# Mutating a minibinder against a MerR family regulator

The target is a MerR family DNA-binding transcriptional regulator from Bacillales.

Target sequence: MSYKEKKVMTIGLVSELTGLSERKIRYYEERKLIFPERTAGGTRKYSFLDIERLCEIAEKMEDGLFTREIKELERRKRKSASLA

Starting minibinder: SLMEEFAVRLLKLQIRRARRRPDKQEYADQLQKLLDKFQRIPSTSEEMVKQKEALFEEAFEIIQKNGLN

Co-folded model of the target and the binder:
Amino acid sequence: MSYKEKKVMTIGLVSELTGLSERKIRYYEERKLIFPERTAGGTRKYSFLDIERLCEIAEKMEDGLFTREIKELERRKRKSASLA
Amino acid sequence: SLMEEFAVRLLKLQIRRARRRPDKQEYADQLQKLLDKFQRIPSTSEEMVKQKEALFEEAFEIIQKNGLN
């Protein structure tokens, strides 16, 4: 497994790396825009791929996209990928 | 690249945290050497980018062992 895929970073570290507040990161999870893993102790863990996704989400929010619009873009990607 | 930018941020953060602790100075020195090597390599070719990723992967493993244990 690539180091980029390892879900090992805590929300505090991710917050410092991205400049996003922990509240904003949790808000994105609440809105189903990111999906961190949980340890046995319940701690959220993120990968570098998750960081890239967080930055994309934050950029779209700065451009004025609402959560609904971001989910719509992702729904279209899922629909295209599931064509079997 | 975005990954390169976060690699530098992570290393600098870990070094800064470690320098505040007398018992972590060797760890900070180790990370500083890796950061210095990382920053000396330009990101102008695919081979140079691969070298930078290898350095960061080494640094990340060290950080996990010392910061995540």

Nothing here is measured: every structure and every outcome is a computed prediction.

## Helices 1 and 3 around target F48

Trial 1 applies R9I+L10M+F60I to the starting binder, our initial working design, and is predicted to diminish binding. Before the change, binder R9 hydrogen-bonds to the backbone of target L17, binder L10 lies against target L13 and F48, and binder F60 covers target Y3, V8 and F48. Isoleucine's side chain can supply neither that hydrogen bond nor a broad aromatic face, which may explain the loss. The variant cannot be placed reliably on the target, so its own contacts are unknown.

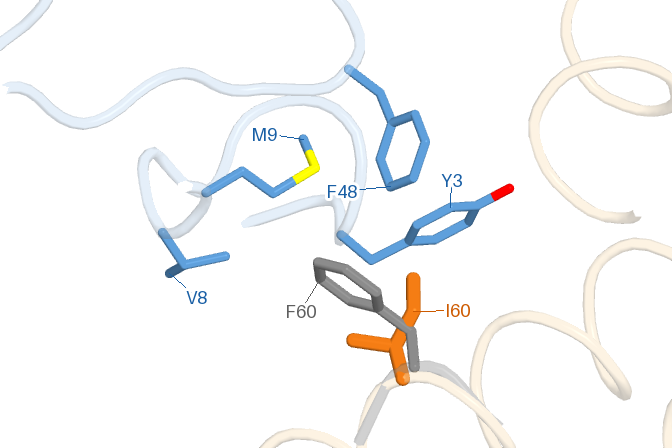
Binder F60I overlaid on the earlier pose, with the old side chain gray, the new one orange, and target Y3, V8, M9 and F48 blue. Each close-up shows one of several predicted models, with close polar atoms joined by dashes; the text counts only contacts that most of the models share.

Trial 2, L2I+F6L, is predicted to boost binding. At the start of helix 1, binder I2 keeps leucine's contact with target E52 and adds C55. Binder L6 meets the same target residues as the phenylalanine did: L17, F48, I51 and C55. Elsewhere, binder M3, R9 and L68 gain packing against target E52, L17 and M9, respectively, while binder Q64 loosens from target V8. The smaller leucine may let the helix settle more snugly, although neither mutation is tested alone. Both enter the working design.

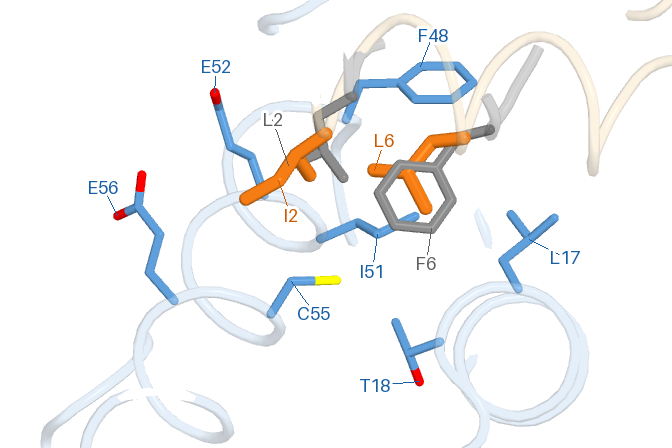
Binder F6L and L2I among target L17, F48, I51, E52 and C55.

In trial 3, L6M+F56Y+E57F, the predicted effect is strongly negative. The flexible methionine replaces binder L6 in its nonpolar site. On helix 3, binder F56 and E57 both rest against target Y3, with F56 also reaching target F48. An added hydroxyl and another ring could crowd that corner, but no dependable model of the complex emerges to show it.

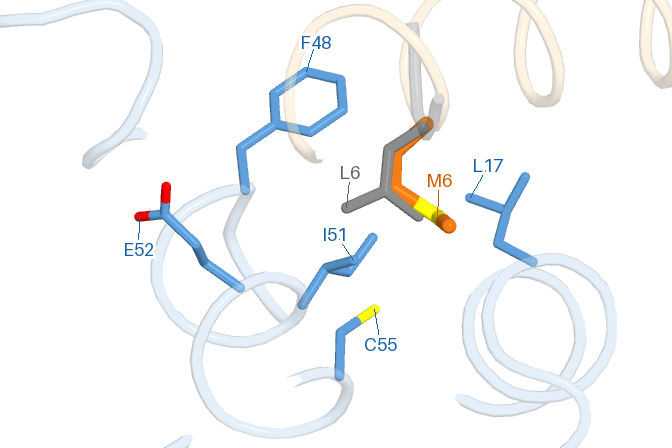
Binder L6M with target L17, F48, I51, E52 and C55.

Trial 4 introduces L6Y+L10K, and the variant is expected to be a much weaker binder. Its placement is uncertain, but in the working design binder L6 and L10 share a hydrophobic surface that includes target L17 and F48. Tyrosine brings a hydroxyl to that surface and lysine a charge. Burying either means giving up water, probably with no partner to compensate.

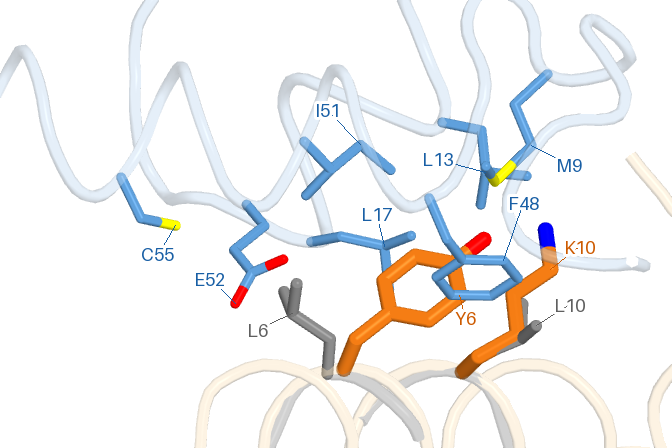
Binder L6Y and L10K overlaid on the earlier pose, near target L13, L17, F48 and I51.

## The charged edges at target K4 and E16

The mutations of trial 5, E53L+Q64N, are predicted to diminish binding sharply. Binder E53 forms a salt bridge with target K4, which leucine cannot maintain. Binder Q64 only grazes target K6 and V8, and asparagine is shorter still. The lost charge pair is the likelier cause, though the mutations come together and the new contacts cannot be established.

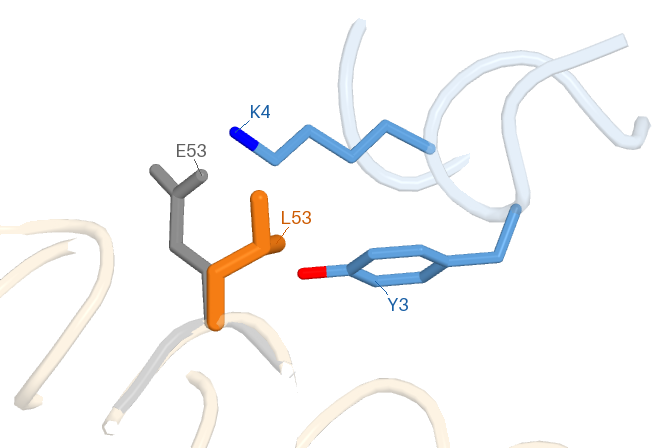
Binder E53L overlaid on the earlier pose, beside target Y3 and K4.

For trial 6, M3K+F56L+E57I, the predicted effect is heavily negative. Binder M3 lies across target K4, F48 and E52. A lysine there might pair with the glutamate, but it would also face a like charge and a nonpolar ring. Binder positions 56 and 57, both against target Y3, change shape at the same time. With no trustworthy pose, these possible costs stay entangled.

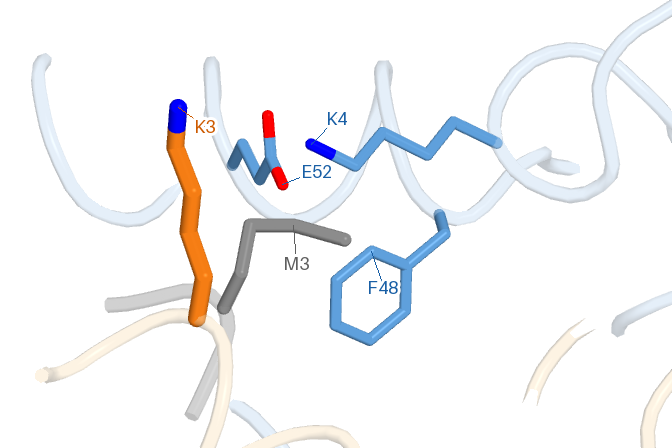
Binder M3K with target K4, F48 and E52.

Trial 7 combines L13I+E57K+F60E and is expected to give a far weaker binder. Binder L13 originally touches target E16, and binder E57 touches target Y3. The harshest change is probably at binder F60, where a carboxylate replaces the ring covering target Y3, V8 and F48. The variant has no well-defined bound position, and the milder isoleucine swap cannot be judged in this company.

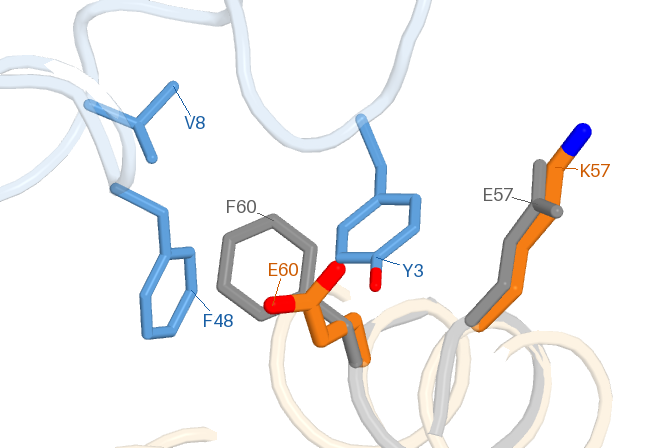
Binder F60E and E57K overlaid on the earlier pose, facing target Y3, V8 and F48.

With L10I+R17P, trial 8 is predicted to diminish binding greatly. Proline removes the salt bridge from binder R17 to target E16 and, lacking a backbone NH, may distort helix 1. Isoleucine branches closer to the backbone than binder L10 does, so it may fit less well against target L13, L17 and F48. How the variant would sit remains unresolved.

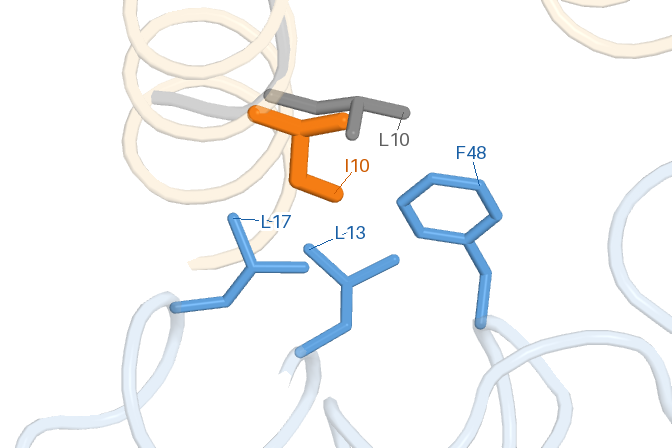
Binder L10I overlaid on the earlier pose, against target L13, L17 and F48.

## The surface from target C55 to Y3

Trial 9 tests L6V+F56Y+Q64M, and the predicted effect is negative. Binder V6 still meets target L17, F48 and I51 but falls short of C55. Binder Y56 retains target Y3 and F48, and binder M64 makes firmer contact with target V8. Meanwhile binder I2, M3 and R9 lose their packing with target E52, K4 and L17, respectively. The losses cluster on helix 1, suggesting that valine is too short to seat it well.

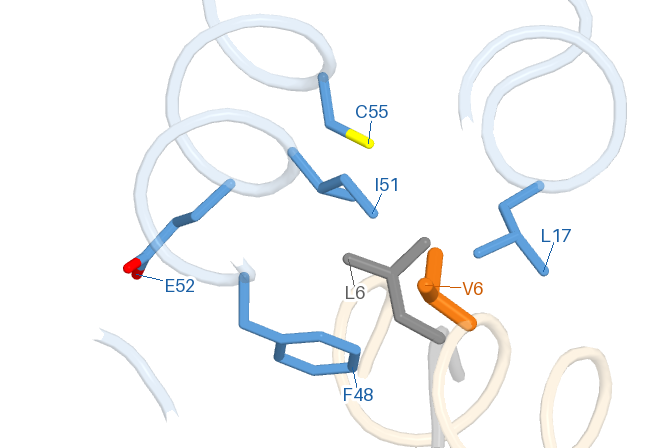
Binder L6V with target L17, F48, I51, E52 and C55.

The M3L+F60V variant of trial 10 is expected to be a much weaker binder. Leucine lacks the reach of binder M3, which spans target K4, F48 and E52. Valine offers far less surface than binder F60 to target Y3, V8 and F48. No clear pose is available, but the result suggests that size and shape matter even when a side chain stays hydrophobic.

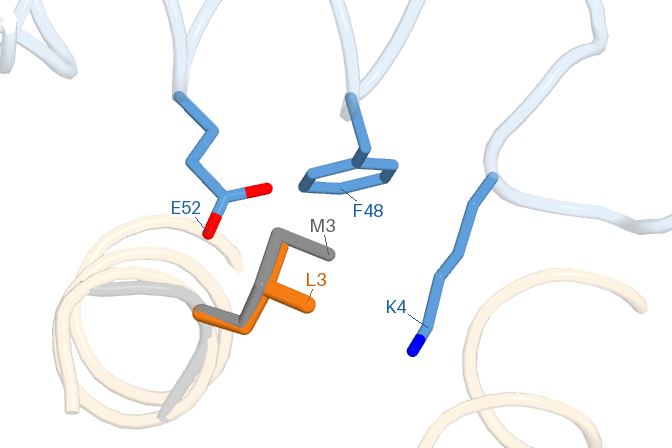
Binder M3L overlaid on the earlier pose, near target K4, F48 and E52.

Trial 11, I2Y+L13F, has a large negative predicted effect. Binder I2 sits against target E52 and C55, and binder L13 against target E16. Bulky rings at both places might hold helix 1 away from the target. This is only an inference, since the variant's arrangement on the target is uncertain.

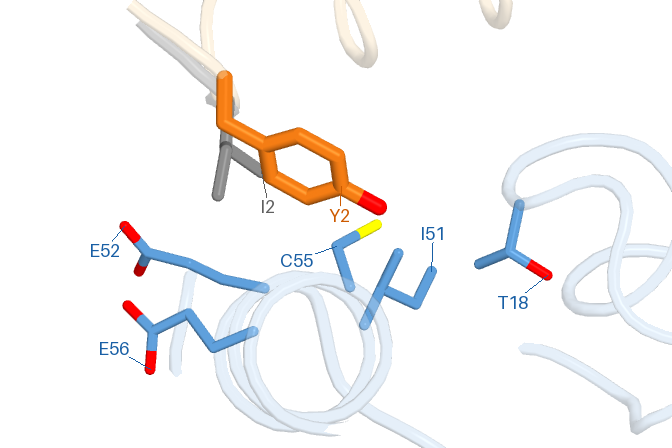
Binder I2Y overlaid on the earlier pose, among target T18, I51, E52, C55 and E56.

In trial 12, F56G+E57K is predicted to diminish binding severely. Glycine removes the binder side chain that meets target Y3 and F48, and it also tends to destabilize helices. The neighboring lysine reverses a charge beside target Y3. Lost packing and a looser helix 3 are plausible causes, with no reliable complex to confirm them.

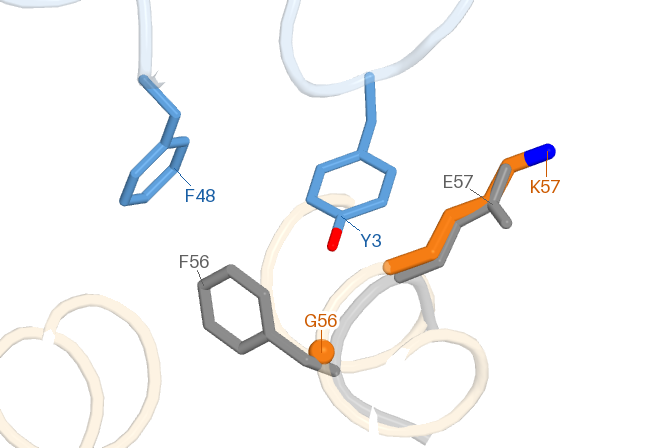
Binder F56G and E57K overlaid on the earlier pose, beside target Y3 and F48.

Trial 13 makes M3H+L6Q+L10R, and a far weaker binder is expected. In the working design, binder M3, L6 and L10 form a nonpolar stripe along helix 1, each touching target F48. All the replacements are polar or charged, so the stripe presumably gains much less from being buried. The variant finds no convincing place on the target.

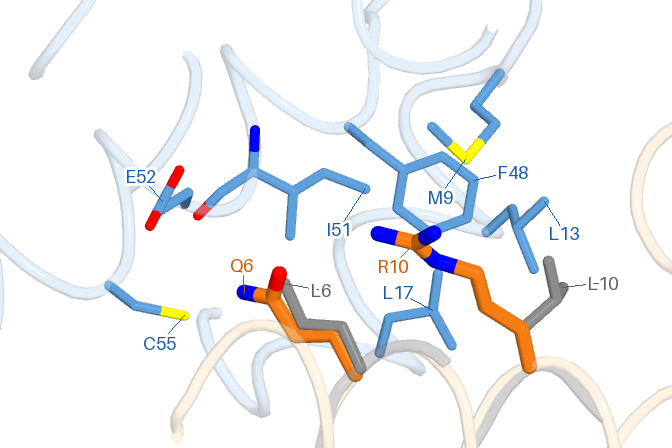
Binder L10R and L6Q overlaid on the earlier pose, near target L13, L17, F48 and I51.

For I2Q+Q30R+F60K in trial 14, the predicted effect is strongly negative. Glutamine makes the contact of binder I2 with target E52 and C55 more polar, and lysine puts a charge where binder F60 covers target Y3, V8 and F48. Binder Q30, on helix 2, has no persistent contact with the target, so the other mutations are the likelier causes. The new interface cannot be modelled with confidence.

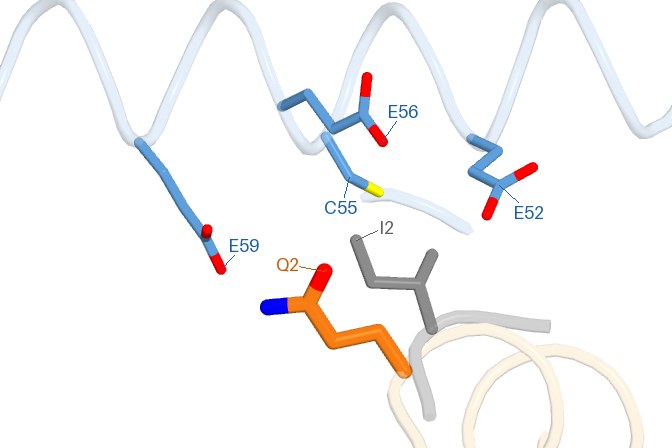
Binder I2Q overlaid on the earlier pose, near target E52, C55, E56 and E59.

## Target Y3, V8 and the helix bearing L13

Trial 15 brings in A7E+L10F and is predicted to boost binding greatly. Binder A7 has no lasting contact with the target, whereas the longer E7 hydrogen-bonds to target Y3. Binder F10 keeps target L17 and F48 and reaches M9 in place of L13. Binder M3 also picks up target L49, while binder L6 loses target F48. The hydrogen bond and a more fully covered hydrophobic patch may both contribute, in unknown shares. The working design takes on both mutations.

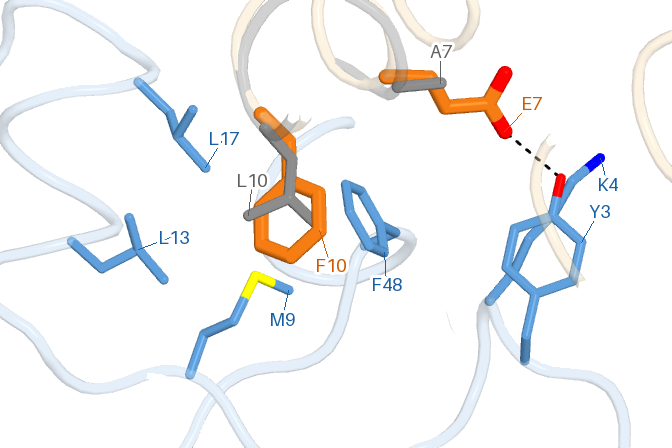
Binder L10F and A7E with target Y3, M9, L13, L17 and F48, the old binder overlaid on the new pose.

Trial 16, E7A+E57K+F60K, is expected to yield a much weaker binder. Returning binder position 7 to alanine gives up the hydrogen bond to target Y3. Lysines also replace binder E57, beside that same tyrosine, and the ring of binder F60. The pose is uncertain, and these accompanying changes keep the reversal from revealing what E7 is worth alone.

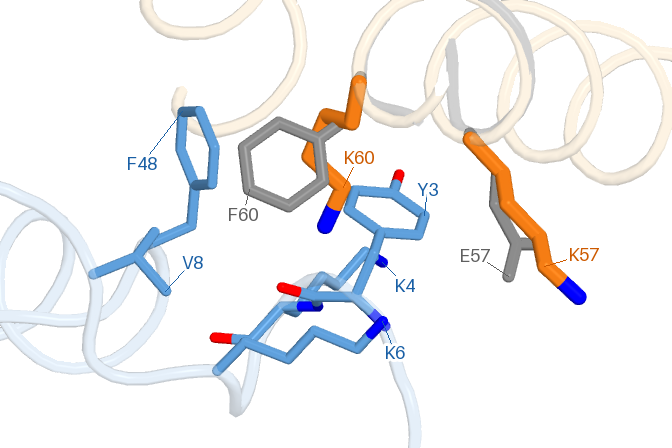
Binder F60K and E57K overlaid on the earlier pose, near target Y3, K4, K6, V8 and F48.

In trial 17, R9M+E57K+F60M is predicted to diminish binding by a wide margin. Binder M9 touches target L17 but lacks arginine's hydrogen bond to its backbone. Binder K57 only brushes target Y3, and binder M60 keeps target F48 while losing Y3 and V8. Binder L68 also leaves target L13. A new contact between binder E7 and target F48 apparently cannot offset this widespread thinning.

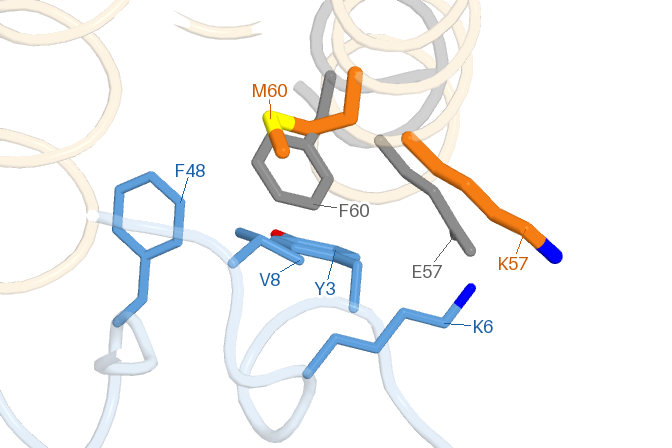
Binder F60M and E57K with target Y3, K6, V8 and F48.

Trial 18 pairs E57A+F60L, with a negative predicted effect. Binder A57 still touches target Y3, but binder L60 holds only that tyrosine, letting go of target V8 and F48. Binder L68 loses target V8 and L13, although binder E7 gains packing against target Y3 and F48. Like methionine, leucine seems able to cover just part of the patch that phenylalanine spans.

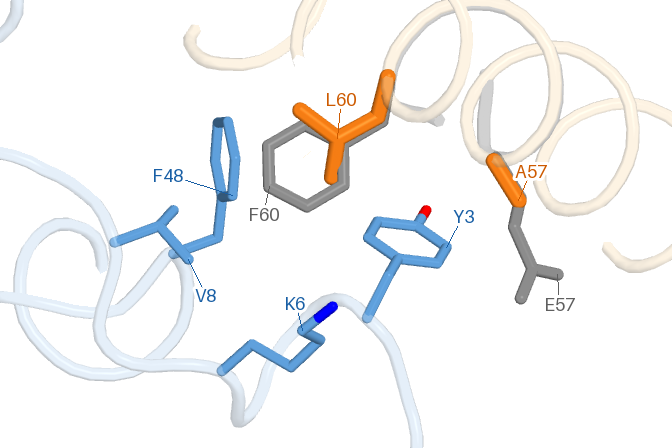
Binder F60L and E57A with target Y3, K6, V8 and F48.

The variant in trial 19, L13I+F56M+Q64M, is expected to be a stronger binder. Binder I13 keeps target E16 and extends to target L13 and L17. Binder M56 retains target Y3 but not F48, and binder M64 settles against target V8, a nonpolar partner that glutamine hardly reached. Binder E7 adds packing with target Y3 and F48, and binder R16 gains a salt bridge to target E16. Broader coverage may explain the gain, though no mutation is isolated. L13I and Q64M also appear in the rejected variants of trials 7 and 9, so a poor combination need not condemn each member. All three mutations are kept.

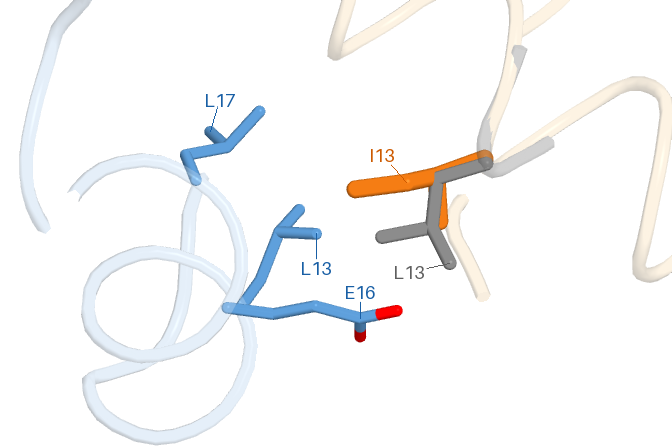
Binder L13I with target L13, E16 and L17.

## The whole interface

The best design overall is that of trial 19. It carries L2I+F6L+A7E+L10F+L13I+F56M+Q64M, has a confidently modelled interface, and is expected to be a much stronger binder than the starting design.

Final sequence: SIMEELEVRFLKIQIRRARRRPDKQEYADQLQKLLDKFQRIPSTSEEMVKQKEALMEEAFEIIMKNGLN

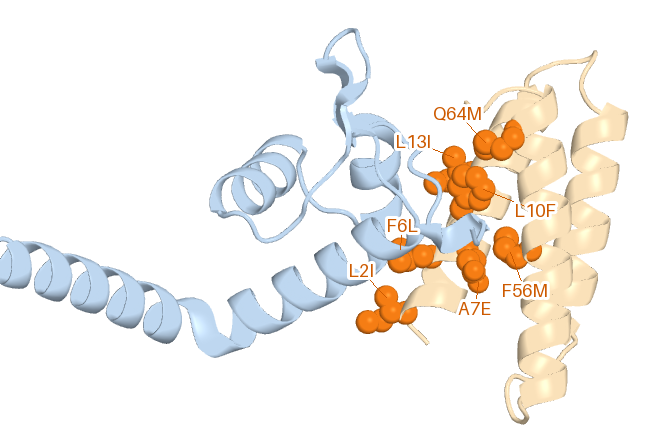
The final complex, with the target pale blue, the binder pale orange and the side chains that differ from the start as orange spheres.

The predictions favor a closely fitted hydrophobic face on binder helix 1, although every preference here is inferred from combined mutations. Binder I2 and L6 supply medium-sized aliphatic side chains around target E52 and C55, and the long binder M3 stretches over target K4, F48, L49 and E52. The aromatic binder F10 ends up against target M9, L13 and F48, with binder I13 covering target L13, E16 and L17.

On helix 3, they favor phenylalanine at binder position 60, spanning target Y3, K6, V8 and F48. Every variant that replaces it fares worse. Binder M64 and the loop residue L68 extend the nonpolar cover over target V8, while binder position 56 accommodates phenylalanine or methionine beside target Y3.

Around this core, the favored design has matched polar partners. Binder E7 hydrogen-bonds to target Y3, with binder E57 resting on the same residue, and binder R9 bonds to the backbone of target L17. Binder R16 and R17 pair with target E16, and binder E53 with target K4.

The predictions disfavor combinations that remove these partners, put polar or charged side chains at binder positions 2, 3, 6, 10 or 60, shrink position 6 to valine, add rings at positions 2 and 13, or place glycine or proline in the contacting helices.